Mutating a Minibinder Against an HRDC Domain-Containing Protein

The target is an HRDC domain-containing protein from Flavobacteriia.

Target sequence: MQVSVFSIRLDAAFLEYDQQQLNAFLNSVTFKKSSTQFVEGEEAHWSVIVHYESEEQQKPERLERKSYEDLNSKDKQVYGYLNQWRNEKSEALKLKKYMICHNSELIDLAMYKPSNLDELQQIKGFGKQKADRFGEDILAILNAV

Starting binder: SAEERRRRRRRRRRQRAAMRRFGAWMKRRFPEDLQAQAGKFYRYLRRLEEEDEEEEEEEEEEQ

Computed backbone of the complex, before any changes:
């Protein structure tokens, strides 16, 4: 069971487009149920929550199976810089590499390239403590590449 | 100006027509969901209609 959220703006400039996006999505999945709310205000709209099953999907994770081999050439280079940093940090702090960052976290960093601490914390496994400890180093590397 | 008011009224009529078409689509596709929210949606639409009717009455009185 999966969930997607759609906003249907009532402004004539956007209403048809927003409706078409919802229709296209409904045609691409197995619909289960919906929950809607009309939201009043200056930007009046319908909020539509769709519960569905994907026709091709029975996997336990959505983007969790990324590996080094899935990275493009540029992202592999960024991963290499991050890995070298992790090795250096591991030696300096006397910590095992996974205590600094897991391989999957380096892959996500190389792919998504967060530009600030808020974006960095959107990555799975990066909470406030890890971002506070390593975030400036990681962002410096990502901004230099 | 009178021309700007007419242009605003035409835009609002188009807006309301689009909203009615969308309401009809919602009734067909998500009938239970529309039923739950119908009071809010159609009151909003009715308020917009009343605003246009008031503006039309003011224009007729100016003539």
């Amino acid at each position: 069971m999966q969930v997607s959220v759609f906003s249907i703006r009532l402004d004539a400039a956007f209403l048809e487009y927003d409706q078409q996006q919802l229709n296209a999505f409904l045609n691409s999945v197995t619909f289960k149920k919906s929950s809607t709310q009309f939201v009043e205000g200056e930007e009046a709209h319908w909020s539509v929550i769709v519960h569905y099953e994907s026709e091709e999907q029975q996997k336990p994770e959505r983007l969790e199976r990324k590996s080094y081999e899935d990275l493009n050439s540029k992202d592999k280079q960024v991963y290499g810089y991050l890995n070298q940093w992790r090795n250096e940090k591991s030696e300096a702090l006397k910590l095992k590499k996974y205590m600094i960052c897991h391989n999957s976290e380096l892959i996500d960093l190389a792919m998504y390239k967060p530009s600030n601490l808020d974006e960095l914390q959107q990555i799975k496994g990066f909470g406030k403590q890890k971002a506070d400890r390593f975030g400036e180093d990681i962002l410096a590397i990502l901004n230099a590449v | 100006s009178a021309e700007e008011r007419r242009r605003r009224r035409r835009r609002r009529r188009r807006q309301r027509a689009a909203m009615r078409r969308f309401g009809a689509w919602m009734k067909r596709r998500f009938p239970e969901d529309l039923q739950a929210q119908a009071g809010k949606f159609y009151r909003y639409l009715r308020r917009l209609e009343e605003e246009d009717e008031e503006e039309e009455e003011e224009e007729e009185e100016e003539q």

Every structure and every effect on binding described here is a computational prediction, not a measurement.

Candidate 1 carries A18D+F22Y+F30S. Binder Ala18 grazes target Leu15, Phe22 packs against target Ile8, Leu15, Gln19 and Trp46, and Phe30 against target Leu26, Phe31 and Ser34. In a phrase, the prediction is much worse. No reliable pose emerges. All three mutations add polarity near hydrophobic surface, a plausible cause.

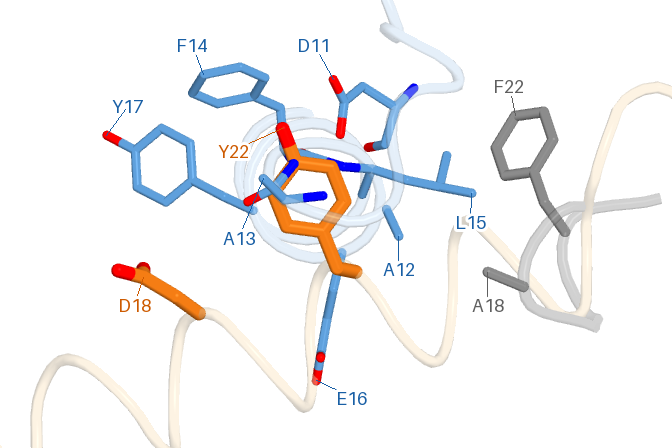
F22Y and A18D, overlaid on the earlier pose near target Leu15 and Glu16, with old side chains gray, new ones orange and target residues blue. These views use one predicted model apiece and draw its polar contacts as dashes; the description keeps to bonds found in a majority of the models.

Candidate 2 carries F30Y+K40E. Binder Phe30 lies against target Leu26, Phe31 and Ser34, while Lys40 brushes target Gln37, Phe38 and Glu40. With these applied, contact should weaken. The pose is uncertain, but a buried hydroxyl or repulsion from target Glu40 could be responsible.

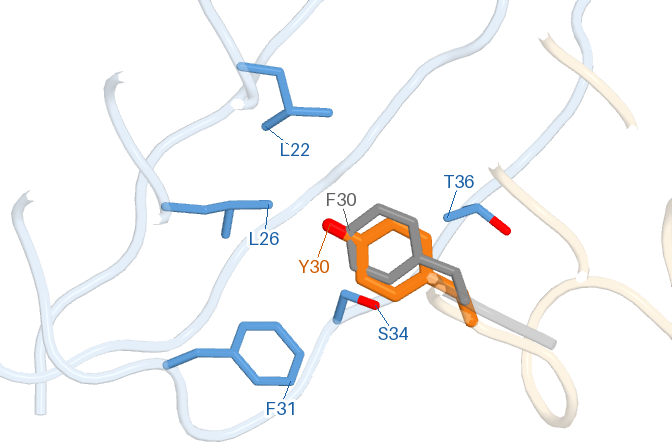
F30Y with target Leu26, Phe31 and Ser34.

Candidate 3 carries Q37G. Binder Gln37 packs on target Gln37 and Trp46 and hydrogen-bonds to the backbone of target Phe38. The binder bearing it is predicted to outperform the starting design. Glycine makes little contact itself, but binder Phe30 now reaches target Val48 and binder Asp33 hydrogen-bonds to target Thr36. Removing the side chain probably lets the neighboring loop settle closer. This becomes the parent, the design that receives further mutations.

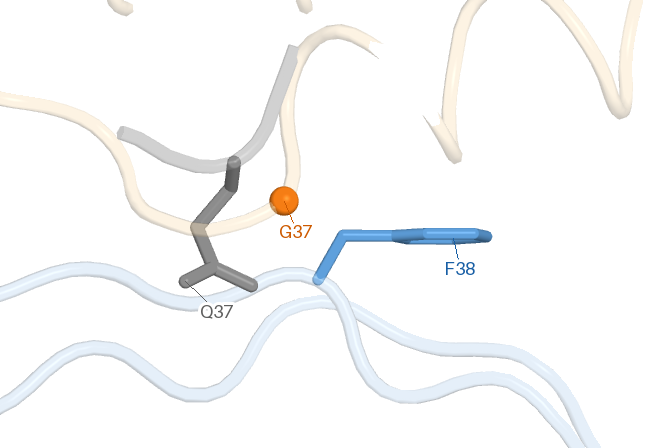
Q37G near target Phe38, with the old binder overlaid on the new pose.

Candidate 4 carries Q15H. Binder Gln15 hydrogen-bonds to the backbone of target Leu10 and packs on target Ala12. The mutant should bind about as the parent does. Histidine keeps that bond and adds one to the Ala12 backbone, but binder Asp33 loses its bonds to target Thr36, perhaps offsetting the gain. The parent stays.

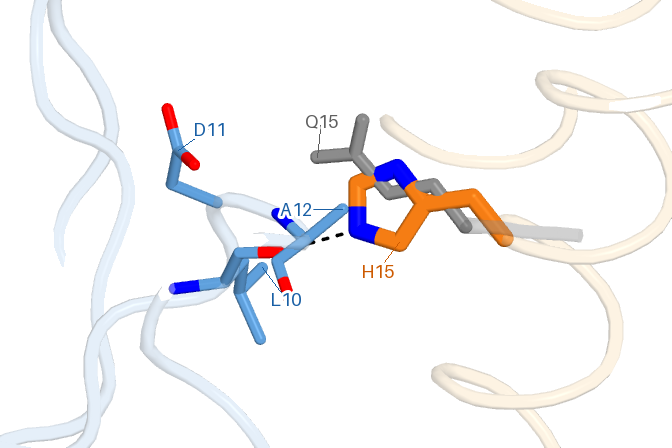
Q15H with target Leu10, Asp11 and Ala12.

Candidate 5 carries R7N+Y44N. Binder Arg7 has no lasting contact, whereas Tyr44 covers target Leu10, Phe38 and Ala44. In a word, the forecast is worse. Asn44 only skims target Phe38, so losing the ring's hydrophobic coverage is the likelier cause.

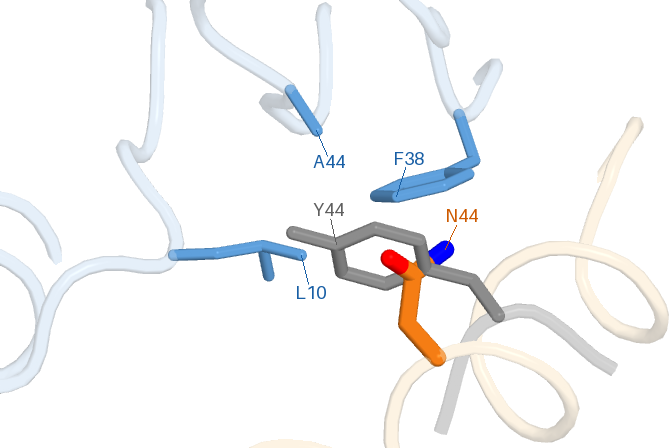
Y44N with target Leu10, Phe38 and Ala44.

Candidate 6 carries Q35E+G37E+Y44A. Binder Gln35 rests on target Trp46, Gly37 sits lightly by target Phe38 and Trp46, and Tyr44 covers target Leu10, Phe38 and Ala44. The interaction is expected to weaken. Glu35 loses contact, Ala44 keeps little, and Glu37 restores glutamine-like contacts while the gains of candidate 3 disappear. Renewed crowding and the missing ring may both contribute.

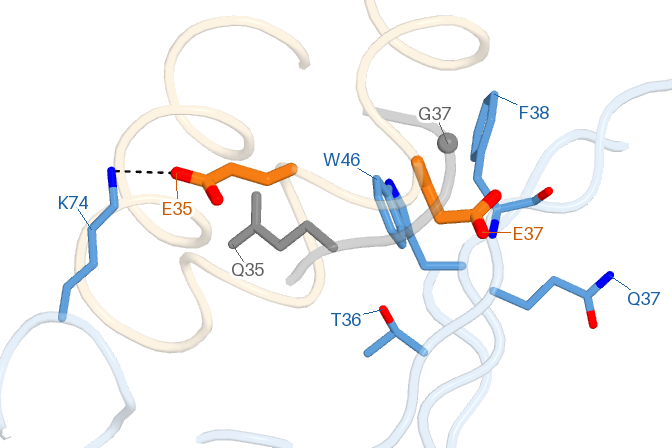
G37E and Q35E near target Thr36, Phe38 and Trp46, with the old binder overlaid on the new pose.

Candidate 7 carries R8H+R11N+A18L. Neither binder arginine has a steady contact, and Ala18 grazes target Leu15. This binder is predicted to perform like the parent. Leu18 packs on target Ala12 and Glu16, while binder Tyr44 leaves target Leu10. The added packing brings no evident net benefit, and the parent stays.

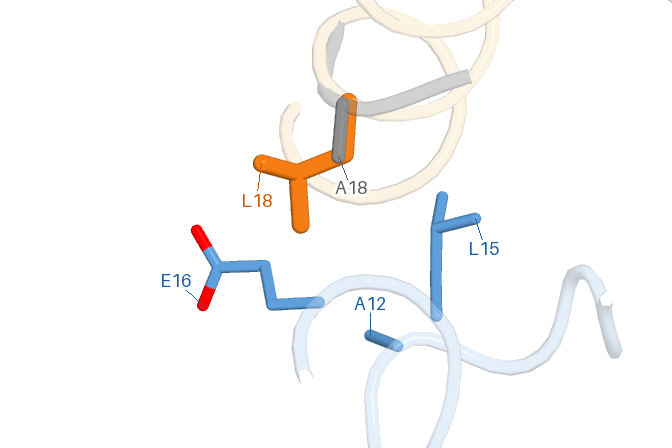
A18L with target Ala12, Leu15 and Glu16.

Candidate 8 carries F22I+K40G. Binder Phe22 contacts target Ile8, Leu15, Gln19 and Trp46, and Lys40 lies along target Phe38 and Glu40. The mutant should bind far less avidly. Ile22 reaches only target Leu10 and Leu15, and Gly40 hardly touches anything. Isoleucine's branching near the backbone may fit poorly, and glycine may also loosen the second helix.

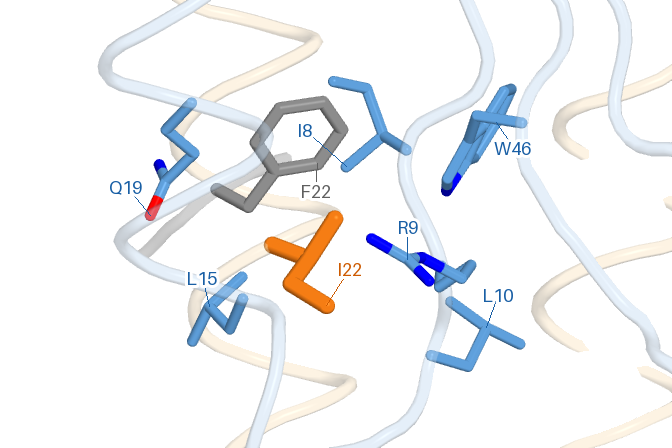
F22I with target Ile8, Leu10, Leu15, Gln19 and Trp46.

Candidate 9 carries W25F. Binder Trp25 spans target Gln19, Leu22 and Asn23. The computed verdict is worse. Phenylalanine keeps Gln19 and Asn23 but misses Leu22, and the binder's loop loses contacts with target Leu26 and Thr36. The larger indole ring seems necessary to cover this stretch of target helix.

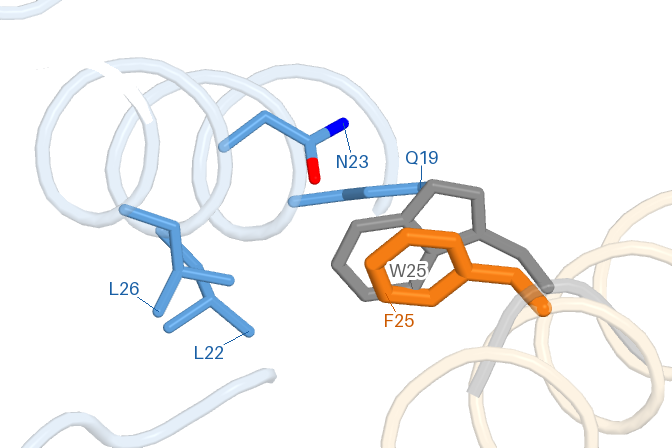
W25F with target Gln19, Leu22, Asn23 and Leu26.

Candidate 10 carries A18I+R29L+R47Y. Binder Arg29 packs on target Leu26, while Ala18 and Arg47 lightly touch target Leu15 and Glu40, respectively. With these applied, contact should weaken sharply. No dependable pose is found, so contacts cannot tell us which mutation is responsible.

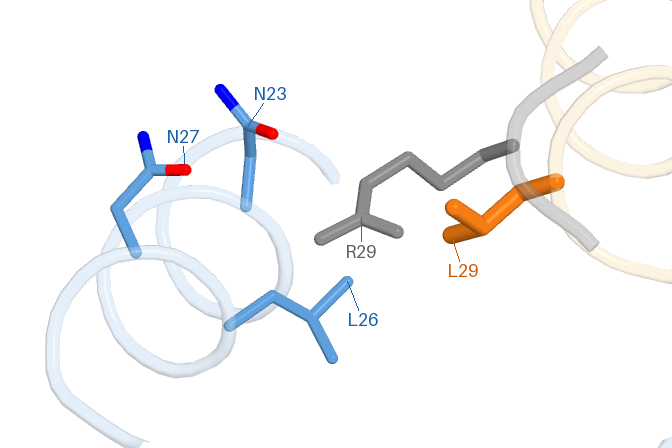
R29L overlaid on the earlier pose, with target Asn23, Leu26 and Asn27.

Candidate 11 carries R29M+D33Q. Binder Arg29 rests on target Leu26, and Asp33 hydrogen-bonds to target Ser34 and Thr36. This binder is predicted to underperform the parent. Met29 makes only glancing contact, and the bonds made by Gln33 now all involve backbone. Binder Ala36 also loses its backbone bonds to the target. Short, charged aspartate may suit the two target hydroxyls better, though either mutation could matter.

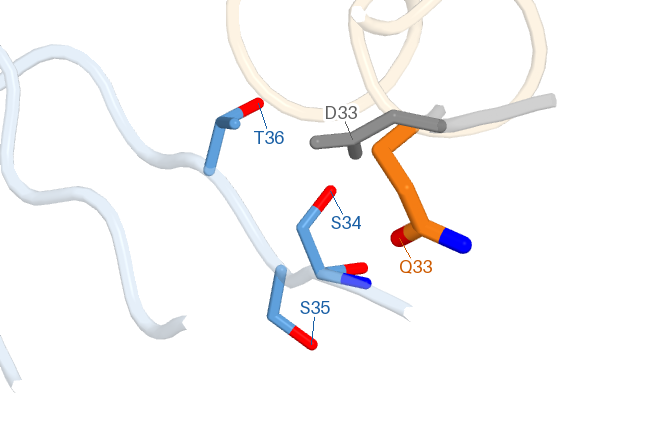
D33Q with target Ser34, Ser35 and Thr36.

Candidate 12 carries Q15Y+A36N+G37I. Binder Gln15 bonds to the backbone of target Leu10, Ala36 pairs backbone to backbone with target Thr36 and Phe38, and Gly37 grazes target Phe38 and Trp46. The mutant should bind much less avidly. Tyr15 keeps its bond, but Asn36 loses contact and Ile37 packs on target Thr36 through Phe38, plus Trp46. Bulk at position 37 plausibly holds the backbones apart.

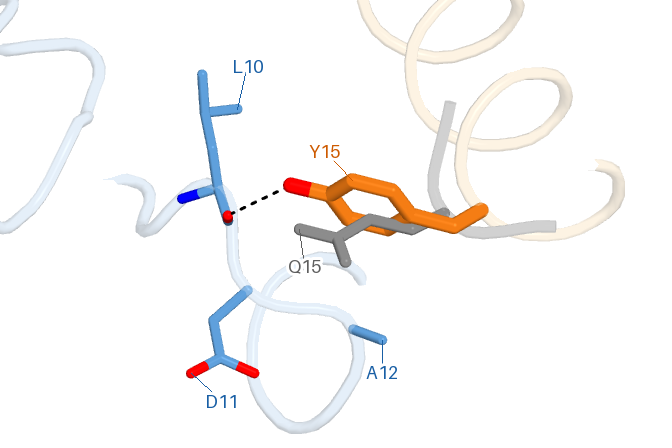
Q15Y with target Leu10, Asp11 and Ala12.

Candidate 13 carries Q15H+L34A. Binder Gln15 contacts target Leu10 and Ala12, while Leu34 has no steady contact in the parent. In a word, the prediction is better. His15 again bonds to the backbones of target Leu10 and Ala12, and this time binder Asp33 keeps its bonds to target Thr36. Since Q15H alone is neutral, L34A appears to help, alone or in combination, although Ala34 makes no lasting contact either. This is the new parent.

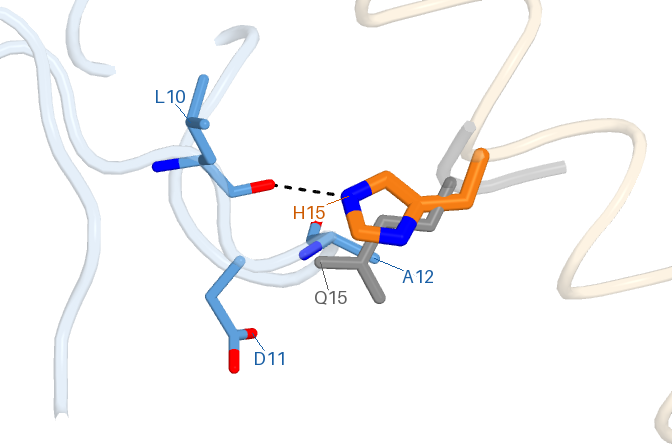
Q15H beside target Leu10, Asp11 and Ala12.

Candidate 14 carries W25F+Q35K. Binder Trp25 spans target Gln19, Leu22 and Asn23, and Gln35 rests on target Trp46. The interaction is expected to weaken greatly. Phe25 again misses target Leu22, Lys35 loses contact, and binder Asp33 and Ala36 lose bonds to target Thr36. The drop exceeds that of W25F alone, so Q35K may add harm, although the parents differ.

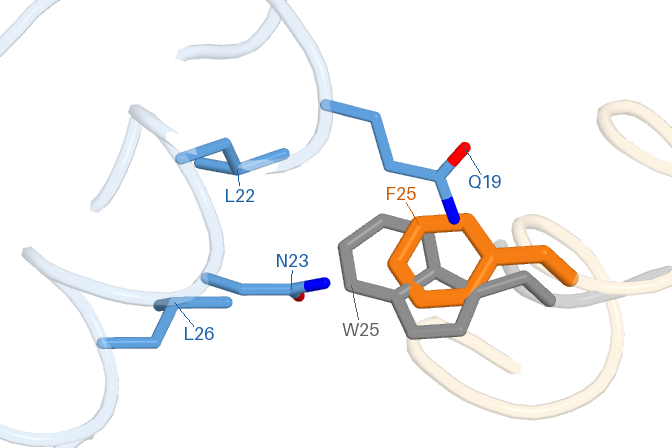
W25F beside target Gln19, Leu22, Asn23 and Leu26.

Candidate 15 carries W25E, replacing the binder ring that covers target Gln19, Leu22 and Asn23. This binder is predicted to fall far below the parent. Glu25 makes no stable contact. Tryptophan, phenylalanine and glutamate thus rank in order of the flat, nonpolar surface they offer, which probably explains the trend.

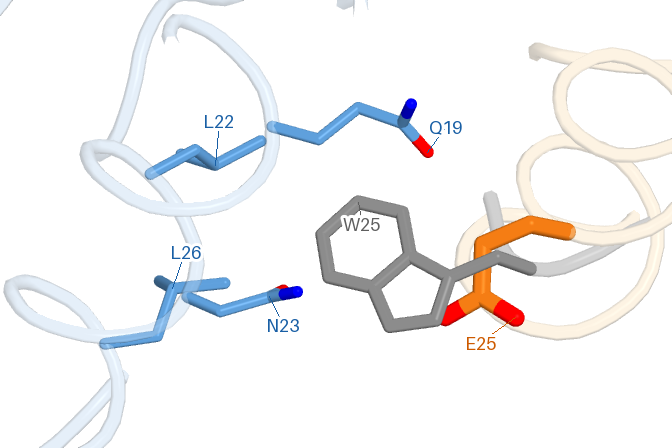
W25E with target Gln19, Leu22, Asn23 and Leu26.

Candidate 16 carries A18M+F22Q+F41D. Binder Ala18 grazes target Leu15, Phe22 packs on target Ile8, Leu15, Gln19 and Trp46, and Phe41 on target Leu10, Phe38 and Trp46. The mutant should bind far less avidly. Met18 gains packing, and Gln22 bonds to the backbone of target Arg9 but leaves Trp46. Asp41 puts a charge against the target's aromatic rings, and binder His15 loses its hydrogen bonds. Polar groups likely suit this hydrophobic patch poorly.

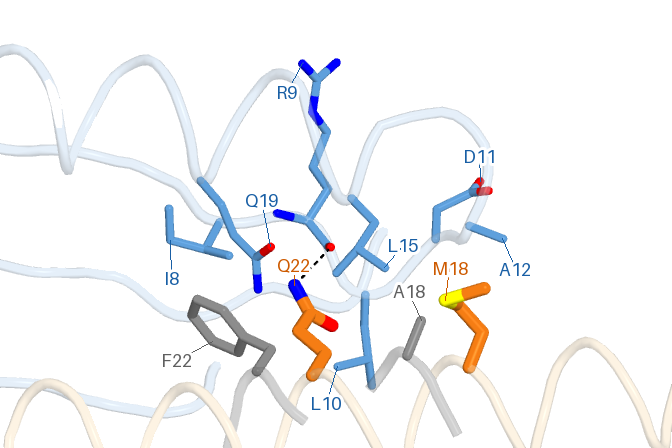
F22Q and A18M with target Ile8, Arg9, Leu10, Ala12 and Leu15.

Candidate 17 carries A36E. Binder Ala36 pairs with the backbones of target Thr36 and Phe38 and packs on target Gln37. The computed verdict is neutral. Glu36 loses these contacts, while binder Arg47 gains a salt bridge to target Glu40 and binder Tyr44 regains target Ala44. The backbone pairing therefore looks replaceable. The parent stays.

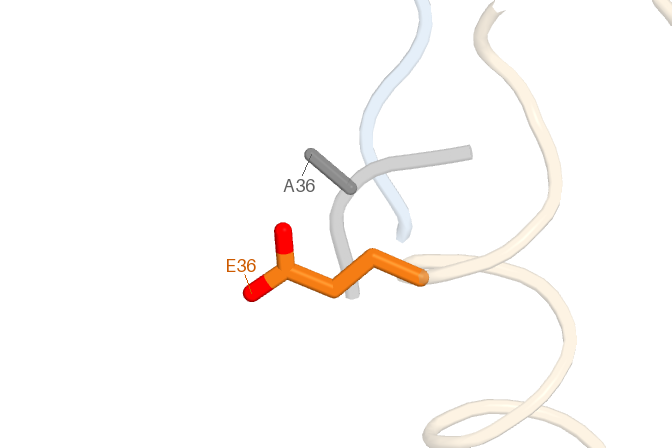
A36E, with the old binder overlaid on the new pose and no target residue close enough to draw.

Candidate 18 carries F22L+Y42F+E53A. Binder Phe22 packs on target Ile8, Leu15, Gln19 and Trp46, while Tyr42 and Glu53 have no steady contact. With these applied, contact should strengthen. Leu22 keeps all of those partners, unlike isoleucine or glutamine, so this site seems to need hydrophobic fit more than aromaticity. Binder Arg21 also gains a salt bridge to target Glu16. The mutations cannot be credited separately, and all three enter the new parent.

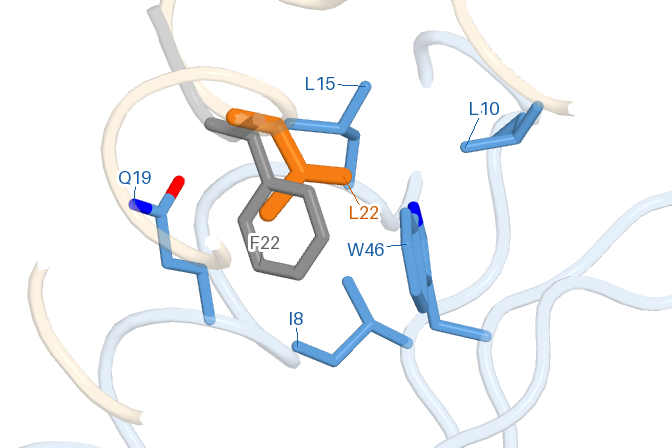
F22L with target Ile8, Leu10, Leu15, Gln19 and Trp46.

Candidate 19 carries S1G+R16F+D52T, all at binder positions without lasting target contact. This binder is predicted to perform like the parent. The new residues also stay clear of the target. The salt bridge from binder Arg21 to target Glu16 disappears, suggesting that it contributes little. The parent stays.

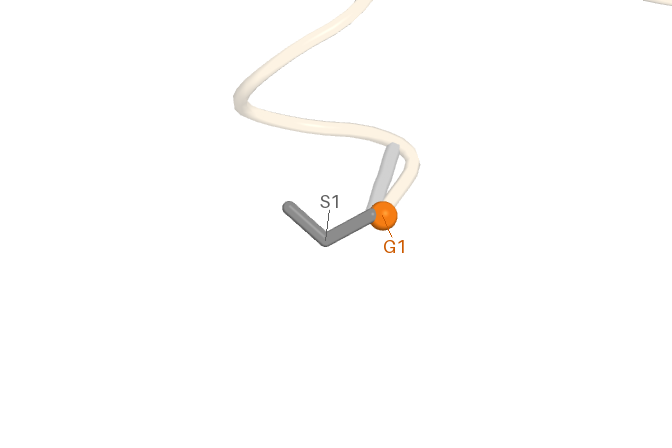
S1G, with no target residue close enough to draw.

The best design is candidate 18, which carries Q15H+F22L+L34A+Q37G+Y42F+E53A. Its interface is modelled with confidence, and it is predicted to bind far better than the starting binder.

Final binder: SAEERRRRRRRRRRHRAAMRRLGAWMKRRFPEDAQAGAGKFFRYLRRLEEEDAEEEEEEEEEQ

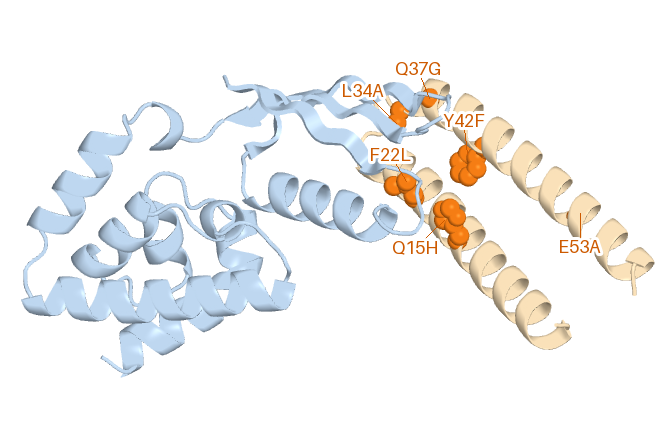
The final complex, with the target pale blue, the binder pale orange and side chains that differ from the start as orange spheres.

The predictions favor a binder that covers the target's hydrophobic surface. Binder Leu22, Met26 and Phe41 surround target Trp46, Phe30 packs on target Leu22, Leu26, Phe31 and Val48, and Tyr44 covers target Leu10 and Phe38. The clearest single-mutation evidence supports tryptophan at binder position 25, against the target helix, and glycine at 37, where leaving room appears to matter more than making contacts.

Around this core, the predictions favor retaining polar partners: binder His15 for the backbone of target Leu10, Arg29 for target Asn23 and Asn27, Asp33 for target Ser34 and Thr36, and Lys40 beside target Phe38 and Glu40. They disfavor shrinking Trp25 and, on the weaker evidence of combined mutations, bulk at binder position 37, isoleucine at 22, polar replacements at 22, 30 or 41, and loss of the ring at 44.